The target is an HTH TetR-type domain-containing protein with this sequence: MPKQVDPEARRRHVVDALFRVVVRDGLQRTSLRAVADEAGLNIGSLRHYFSGQQELMRFAMRSMLERVAVRLVDRVDEIGELVDYSRREQLALCTELLAELLPLDAHRRAEVTVFLDFNTAARTDPSLADLSRQTAEGVRDLVRRVLGRLDDAGTLRPGLDRAVETEKLASLVDGLGLNGVLHPEVLDPDLCHAVLRAHIEGLAR

The starting binder is a nanobody with this sequence: QVQLVETGGGLVQPGGSLRLSCTASGFSVSEYIMTWYRQAPGKQRELVAVIYSIDGRTNYTDSVRGRFTISRDNTKNMVYLQMNSLKPEDTAVYYCNVLWSSSWGQGTQVTVSS

A model of the two together, with the target as the first chain:
Amino acid sequence: MPKQVDPEARRRHVVDALFRVVVRDGLQRTSLRAVADEAGLNIGSLRHYFSGQQELMRFAMRSMLERVAVRLVDRVDEIGELVDYSRREQLALCTELLAELLPLDAHRRAEVTVFLDFNTAARTDPSLADLSRQTAEGVRDLVRRVLGRLDDAGTLRPGLDRAVETEKLASLVDGLGLNGVLHPEVLDPDLCHAVLRAHIEGLAR
Amino acid sequence: QVQLVETGGGLVQPGGSLRLSCTASGFSVSEYIMTWYRQAPGKQRELVAVIYSIDGRTNYTDSVRGRFTISRDNTKNMVYLQMNSLKPEDTAVYYCNVLWSSSWGQGTQVTVSS
Repeated sequence: MPKQVDPEARRRHVVDALFRVVVRDGLQRTSLRAVADEAGLNIGSLRHYFSGQQELMRFAMRSMLERVAVRLVDRVDEIGELVDYSRREQLALCTELLAELLPLDAHRRAEVTVFLDFNTAARTDPSLADLSRQTAEGVRDLVRRVLGRLDDAGTLRPGLDRAVETEKLASLVDGLGLNGVLHPEVLDPDLCHAVLRAHIEGLAR
Repeated sequence: QVQLVETGGGLVQPGGSLRLSCTASGFSVSEYIMTWYRQAPGKQRELVAVIYSIDGRTNYTDSVRGRFTISRDNTKNMVYLQMNSLKPEDTAVYYCNVLWSSSWGQGTQVTVSS
């Protein structure tokens, strides 16, 4: 009788291998064979997850979104109520929460790489549009939450247009991600973090 | 068009239980991170529970951990929230959603009072 495999453990193993290949080769050049070799699996085993390039790309994107979501939920739980912190602490906590979206270490760099490669492909492929839209909404949801919590705590400057400030901060996060991946010699992790921090501190009264 | 319909709310005494249901259409609940949020009067909507698609792991806000359980039935395309040991502080409108979606249903009212 064939040995039963824990489906969740197998899926996690495949995701880890997939991300190593994406960092190495880019999403568009990642093949089923490359992932199978990296995972130490035969290629037939992967066809349960994806059977072609489009499905591989969607699986990579969904997997990236879940890894990011886990860390964001964990951080929000750790923070609790912003009103319980000093103004300085509130701004620092919000900075660290949004920093989960920046390419500040190997894991986050891989995630931003998947994000960039997928959205480049989604620009011309309608079958990827739903996940591309989900990522845009995800960033904005997090930003709106940060601004709302700062406002509830009395820390946010009065008179800000929340819709405009949401797009400003979302655009900053995307731009830091793009340039942090493409030009790490110019926008290194420390500077990337410092730019985010400076913007967040500028929101305060 | 993605649609989520929440049901199962009601009036319950402190210490009681309720089970909320979320019927999804237009997408498969098995392929997305599914959540329950709640909004008490005068408060912002807050995340209550999450169930992840990749590994089926669940997580909860501290105030409900150990009392609430999120689950899903992929064949019926439904998500559930089992709420036990209810407290007056749990009084809110409860919403089911895909994580990071801006499209909200009507929600279902849960009221915990003696």

All structures and binding outcomes here are computed, and none is measured. Residues are numbered sequentially along each chain, not by an antibody scheme.

The site lies on the target's helices. The binder's CDR2 loop gathers around target E66, while W100 in CDR3 rests against target A69, L72, G138 and D141. Elsewhere, binder Y32 and Q44 hydrogen-bond to target D130 and D152, respectively. Each mutant is compared with its parent, the best design so far.

Say we engineer E31D into the binder: is the prediction a gain, a loss or no real change in binding? A loss. In the parent, this CDR1 glutamate only grazes target R62. Aspartate keeps the charge on a shorter side chain, yet the mutant cannot be placed confidently on the target. So faint a contact does little to explain the result.

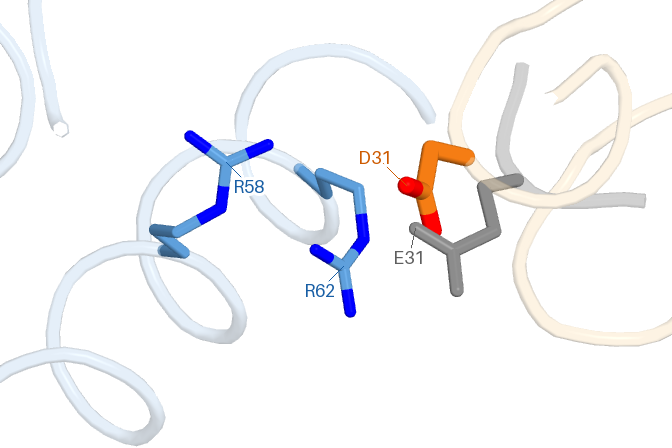
E31D, with the old side chain in gray, the new one in orange and target R58 and R62 in blue. Throughout, dashed lines are the polar contacts of just the one model drawn; a bond that most other predictions lack is treated as absent in the text.

Would one expect the S102N mutant to bind less well than the parent? No, comparable binding is expected. This CDR3 serine has no consistent partner, and asparagine merely brushes target E137 and R144. The parent stays.

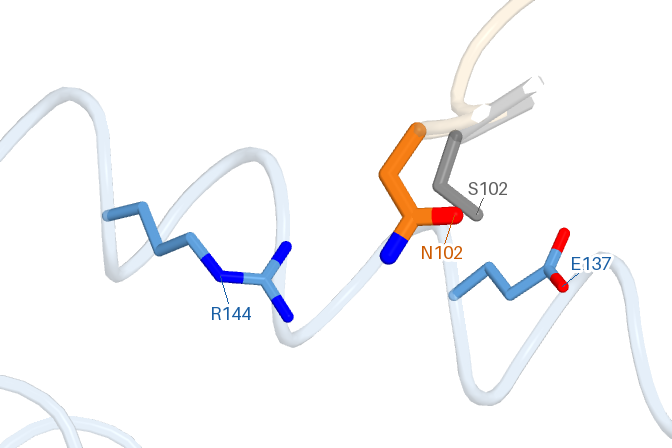
S102N with target E137 and R144.

Hypothetically, would I54Y make binding worse or better? Far worse, by prediction. In CDR2, I54 lies against target R11 and E66 and shares a backbone hydrogen bond with E66. The tyrosine mutant has no reliable pose, perhaps because its ring is too bulky here.

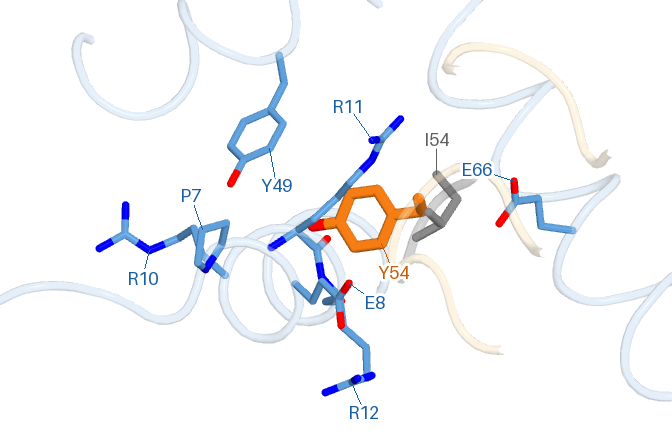
I54Y laid onto the parent's pose, with target residues including E8, R11 and E66.

Does W100L represent a predicted improvement? No, a large regression. The binder's tryptophan spans target A69, L72, G138 and D141, whereas leucine yields no convincing complex. Although also hydrophobic, leucine probably cannot cover the same surface.

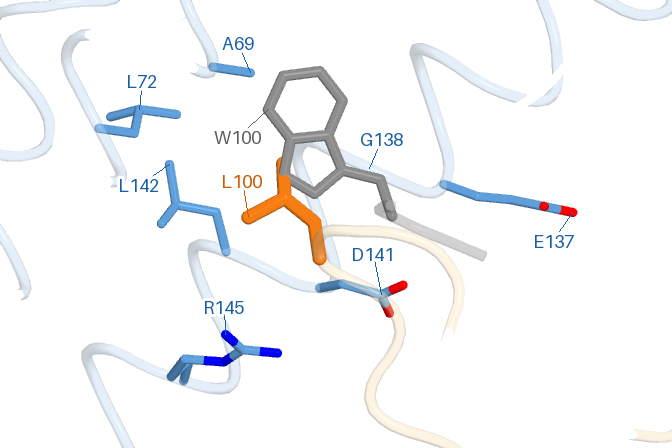
W100L with target residues including A69, L72, G138 and D141.

What verdict describes the predicted consequence of S102R for binding? Decline, and a steep one. Where serine makes no lasting contact, arginine leaves the binder's placement uncertain. Since asparagine is tolerated, the trouble may be arginine's length or positive charge.

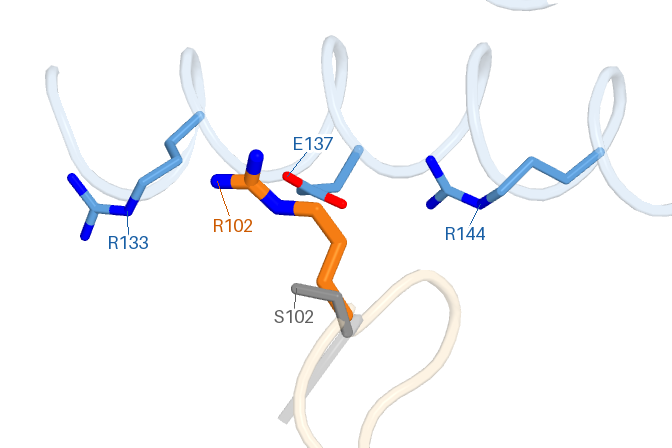
S102R laid onto the parent's pose, with target R133, E137 and R144.

Say we introduce N59H: gain, loss or no real change in modelled binding? A gain. This framework position trades a hydrogen bond to target D74 for packing against target V73. The histidine ring may suit that hydrophobic side chain better than a small amide does. This mutant becomes the parent.

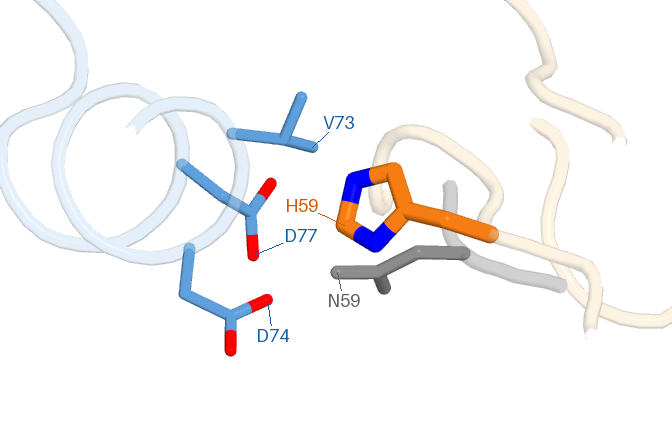
N59H with target V73, D74 and D77.

Would one anticipate weaker binding from S30Y and L99V together? Yes, much weaker binding is predicted. Binder position 30 in CDR1 loses its faint contact with target R62. In CDR3, L99 skims target A69 and Q134, but valine reaches only A69. Binder W100 also leaves target A69 and D141 and meets V68. That shift may matter, though neither mutation can be blamed alone.

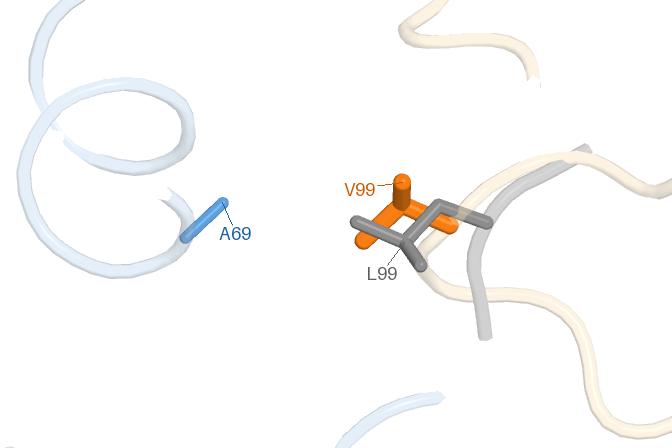
L99V, from the double mutant, with target A69.

Would W100R make this binder worse or better in the predictions? Far worse. Tryptophan's broad contact around target A69, L72 and G138 gives way to no dependable pose. Together with the leucine result, this suggests that the patch favors a large aromatic ring.

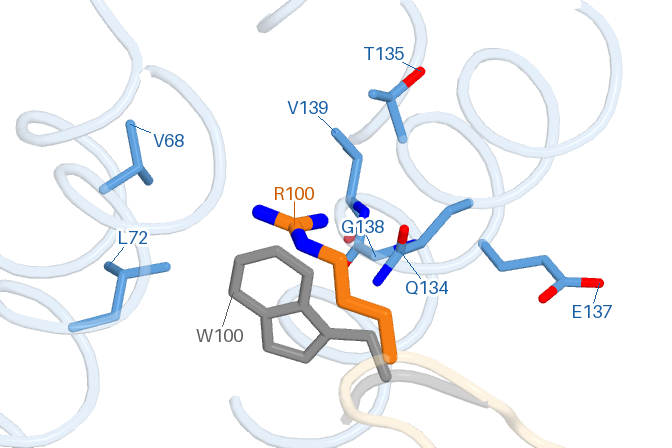
W100R laid onto the parent's pose, with target residues including L72, T135 and G138.

Does the S30N and Y52P double mutant improve predicted binding? No, it is a regression. Binder position 30 again loses its light touch on target R62. In CDR2, Y52 covers target E66, A69 and V70, whereas proline keeps only E66, and binder W100 loses target L72. Removing the aromatic ring is a plausible cause, but the two effects cannot be separated.

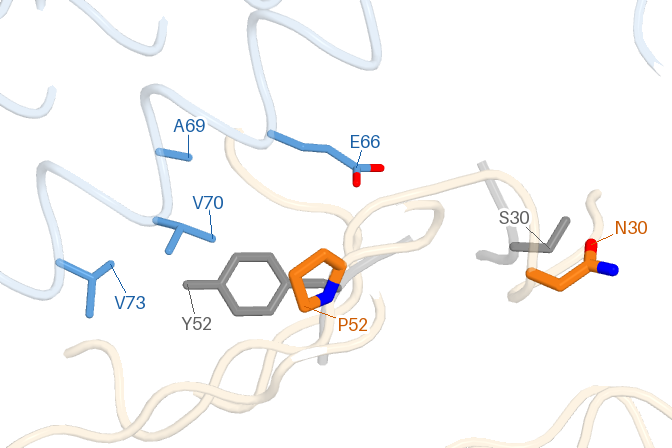
Y52P and S30N with target E66, A69, V70 and V73.

What is the computed effect of combining S53N and L99F? Improvement. In CDR2, the hydrogen bond from S53 to target E66 gives way to a backbone one from N53. Binder F99 settles against target A69 and V73, where leucine only grazes A69 and Q134. Binder W100 gains target L65, binder S102 takes over its contact with target D141, and binder I54 loses target R62. Fuller hydrophobic packing may explain the gain, but the credit belongs to the pair, and both mutations carry forward.

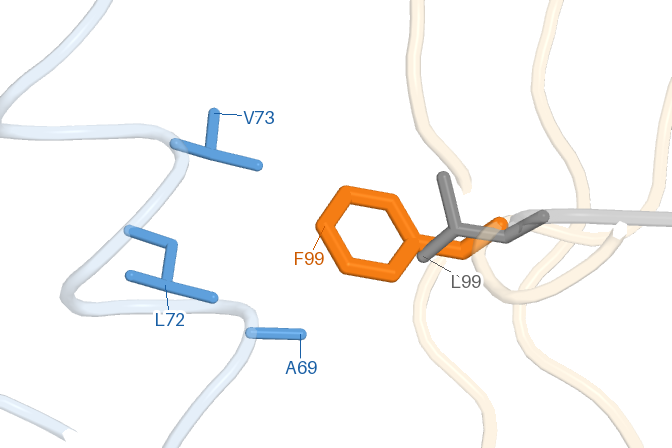
L99F, from the double mutant, with target A69, L72 and V73.

Say we put Y52F into this parent: is a gain, a loss or no real change predicted? A large loss. Without its hydroxyl, the ring keeps target A69 and V70 but loses E66. Hydrogen bonds from binder N53 to target E66 and binder Q44 to target D152 also disappear, as does binder W100's contact with target L65. The hydroxyl may help seat the binder.

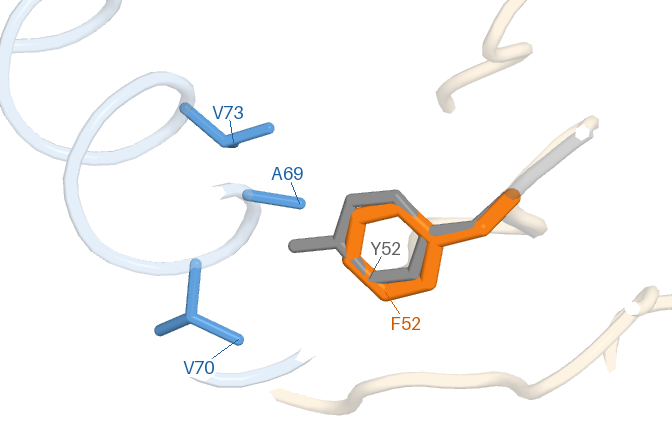
Y52F, with the parent laid onto the mutant's pose, beside target A69, V70 and V73.

Would one expect the D55S mutant to bind less well than the parent? No, far better binding is expected. D55 in CDR2 holds a negative charge close to target E66, which is also negative. Neutral serine instead makes side-chain and backbone hydrogen bonds to E66, probably turning repulsion into attraction. Binder E31 also gains a salt bridge with target R58, and binder I54 regains target R62. This mutant becomes the parent.

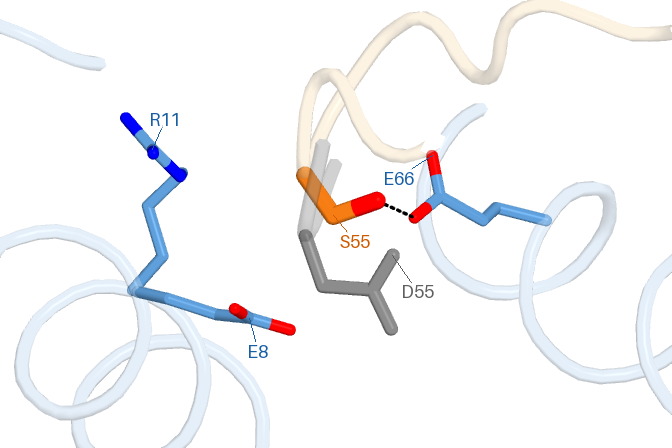
D55S with target E8, R11 and E66.

With S55 now in the binder, would Y52F make binding worse or better? Again far worse, by prediction. This time both rings contact target E66, A69 and V70, and binder E31 even adds a salt bridge with target R62. The contacts do not explain the loss, but its recurrence suggests that the hydroxyl matters.

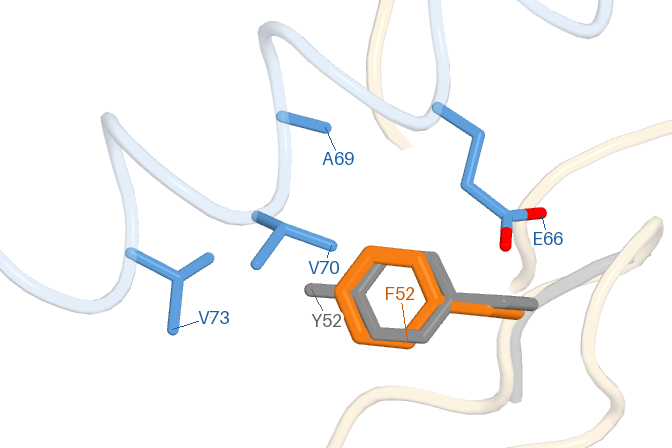
Y52F in the S55 parent, with target E66, A69, V70 and V73.

Does R57K represent an improvement? No, predicted binding is about the same. In CDR2, R57 rests against target E8 and forms a salt bridge with it. Lysine keeps the packing, loses the bridge and sits near the like charge of target R12. New contacts between binder E31 and target R62, including a salt bridge, may compensate. The parent keeps arginine.

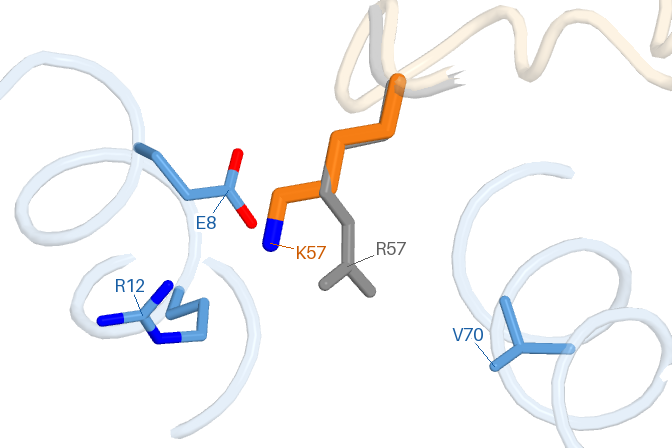
R57K with target E8, R12 and V70.

What verdict sums up the predicted effect of Y52R? Decline, by a wide margin. The binder's tyrosine lies across target E66, A69 and V70, while arginine gives no trustworthy pose. A charge opposite to that of E66 is apparently no substitute for the ring and its hydroxyl.

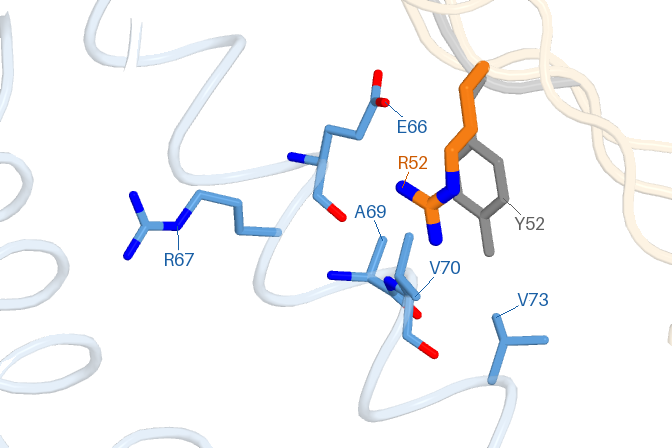
Y52R laid onto the parent's pose, with target residues including E66, R67, A69 and V70.

The best design overall carries S53N, D55S, N59H and L99F. Its interface is confidently modelled, and it is predicted to bind far better than the start. Its sequence is: QVQLVETGGGLVQPGGSLRLSCTASGFSVSEYIMTWYRQAPGKQRELVAVIYNISGRTHYTDSVRGRFTISRDNTKNMVYLQMNSLKPEDTAVYYCNVFWSSSWGQGTQVTVSS

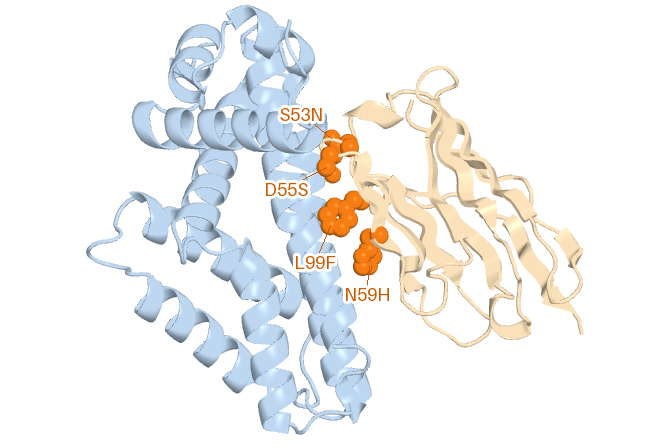
The final complex, with the target in pale blue, the binder in pale orange and the side chains changed by S53N, D55S, N59H and L99F as orange spheres.

Against this target, the predictions favor a CDR2 that surrounds target E66 with neutral hydrogen-bonding partners. Binder N53, I54 and S55 all take part, and replacing the acid at position 55 with serine brings the clearest gain. They also favor rings over the hydrophobic surface around target A69, V70, L72 and V73: tyrosine at binder position 52, tryptophan at 100, histidine at 59 and phenylalanine at 99, the last tested only alongside N53. Polar contacts complete the final interface, including salt bridges from binder E31 and R57 to target R58 and E8, and a hydrogen bond from binder H59 to target D77.

Lysine at binder position 57 and asparagine at 102 appear tolerated. The predictions disfavor aspartate at 31 or 55, tyrosine at 54, arginine at 102, the S30Y and L99V pair, and every tested replacement of W100 or Y52, even one that removes only a hydroxyl.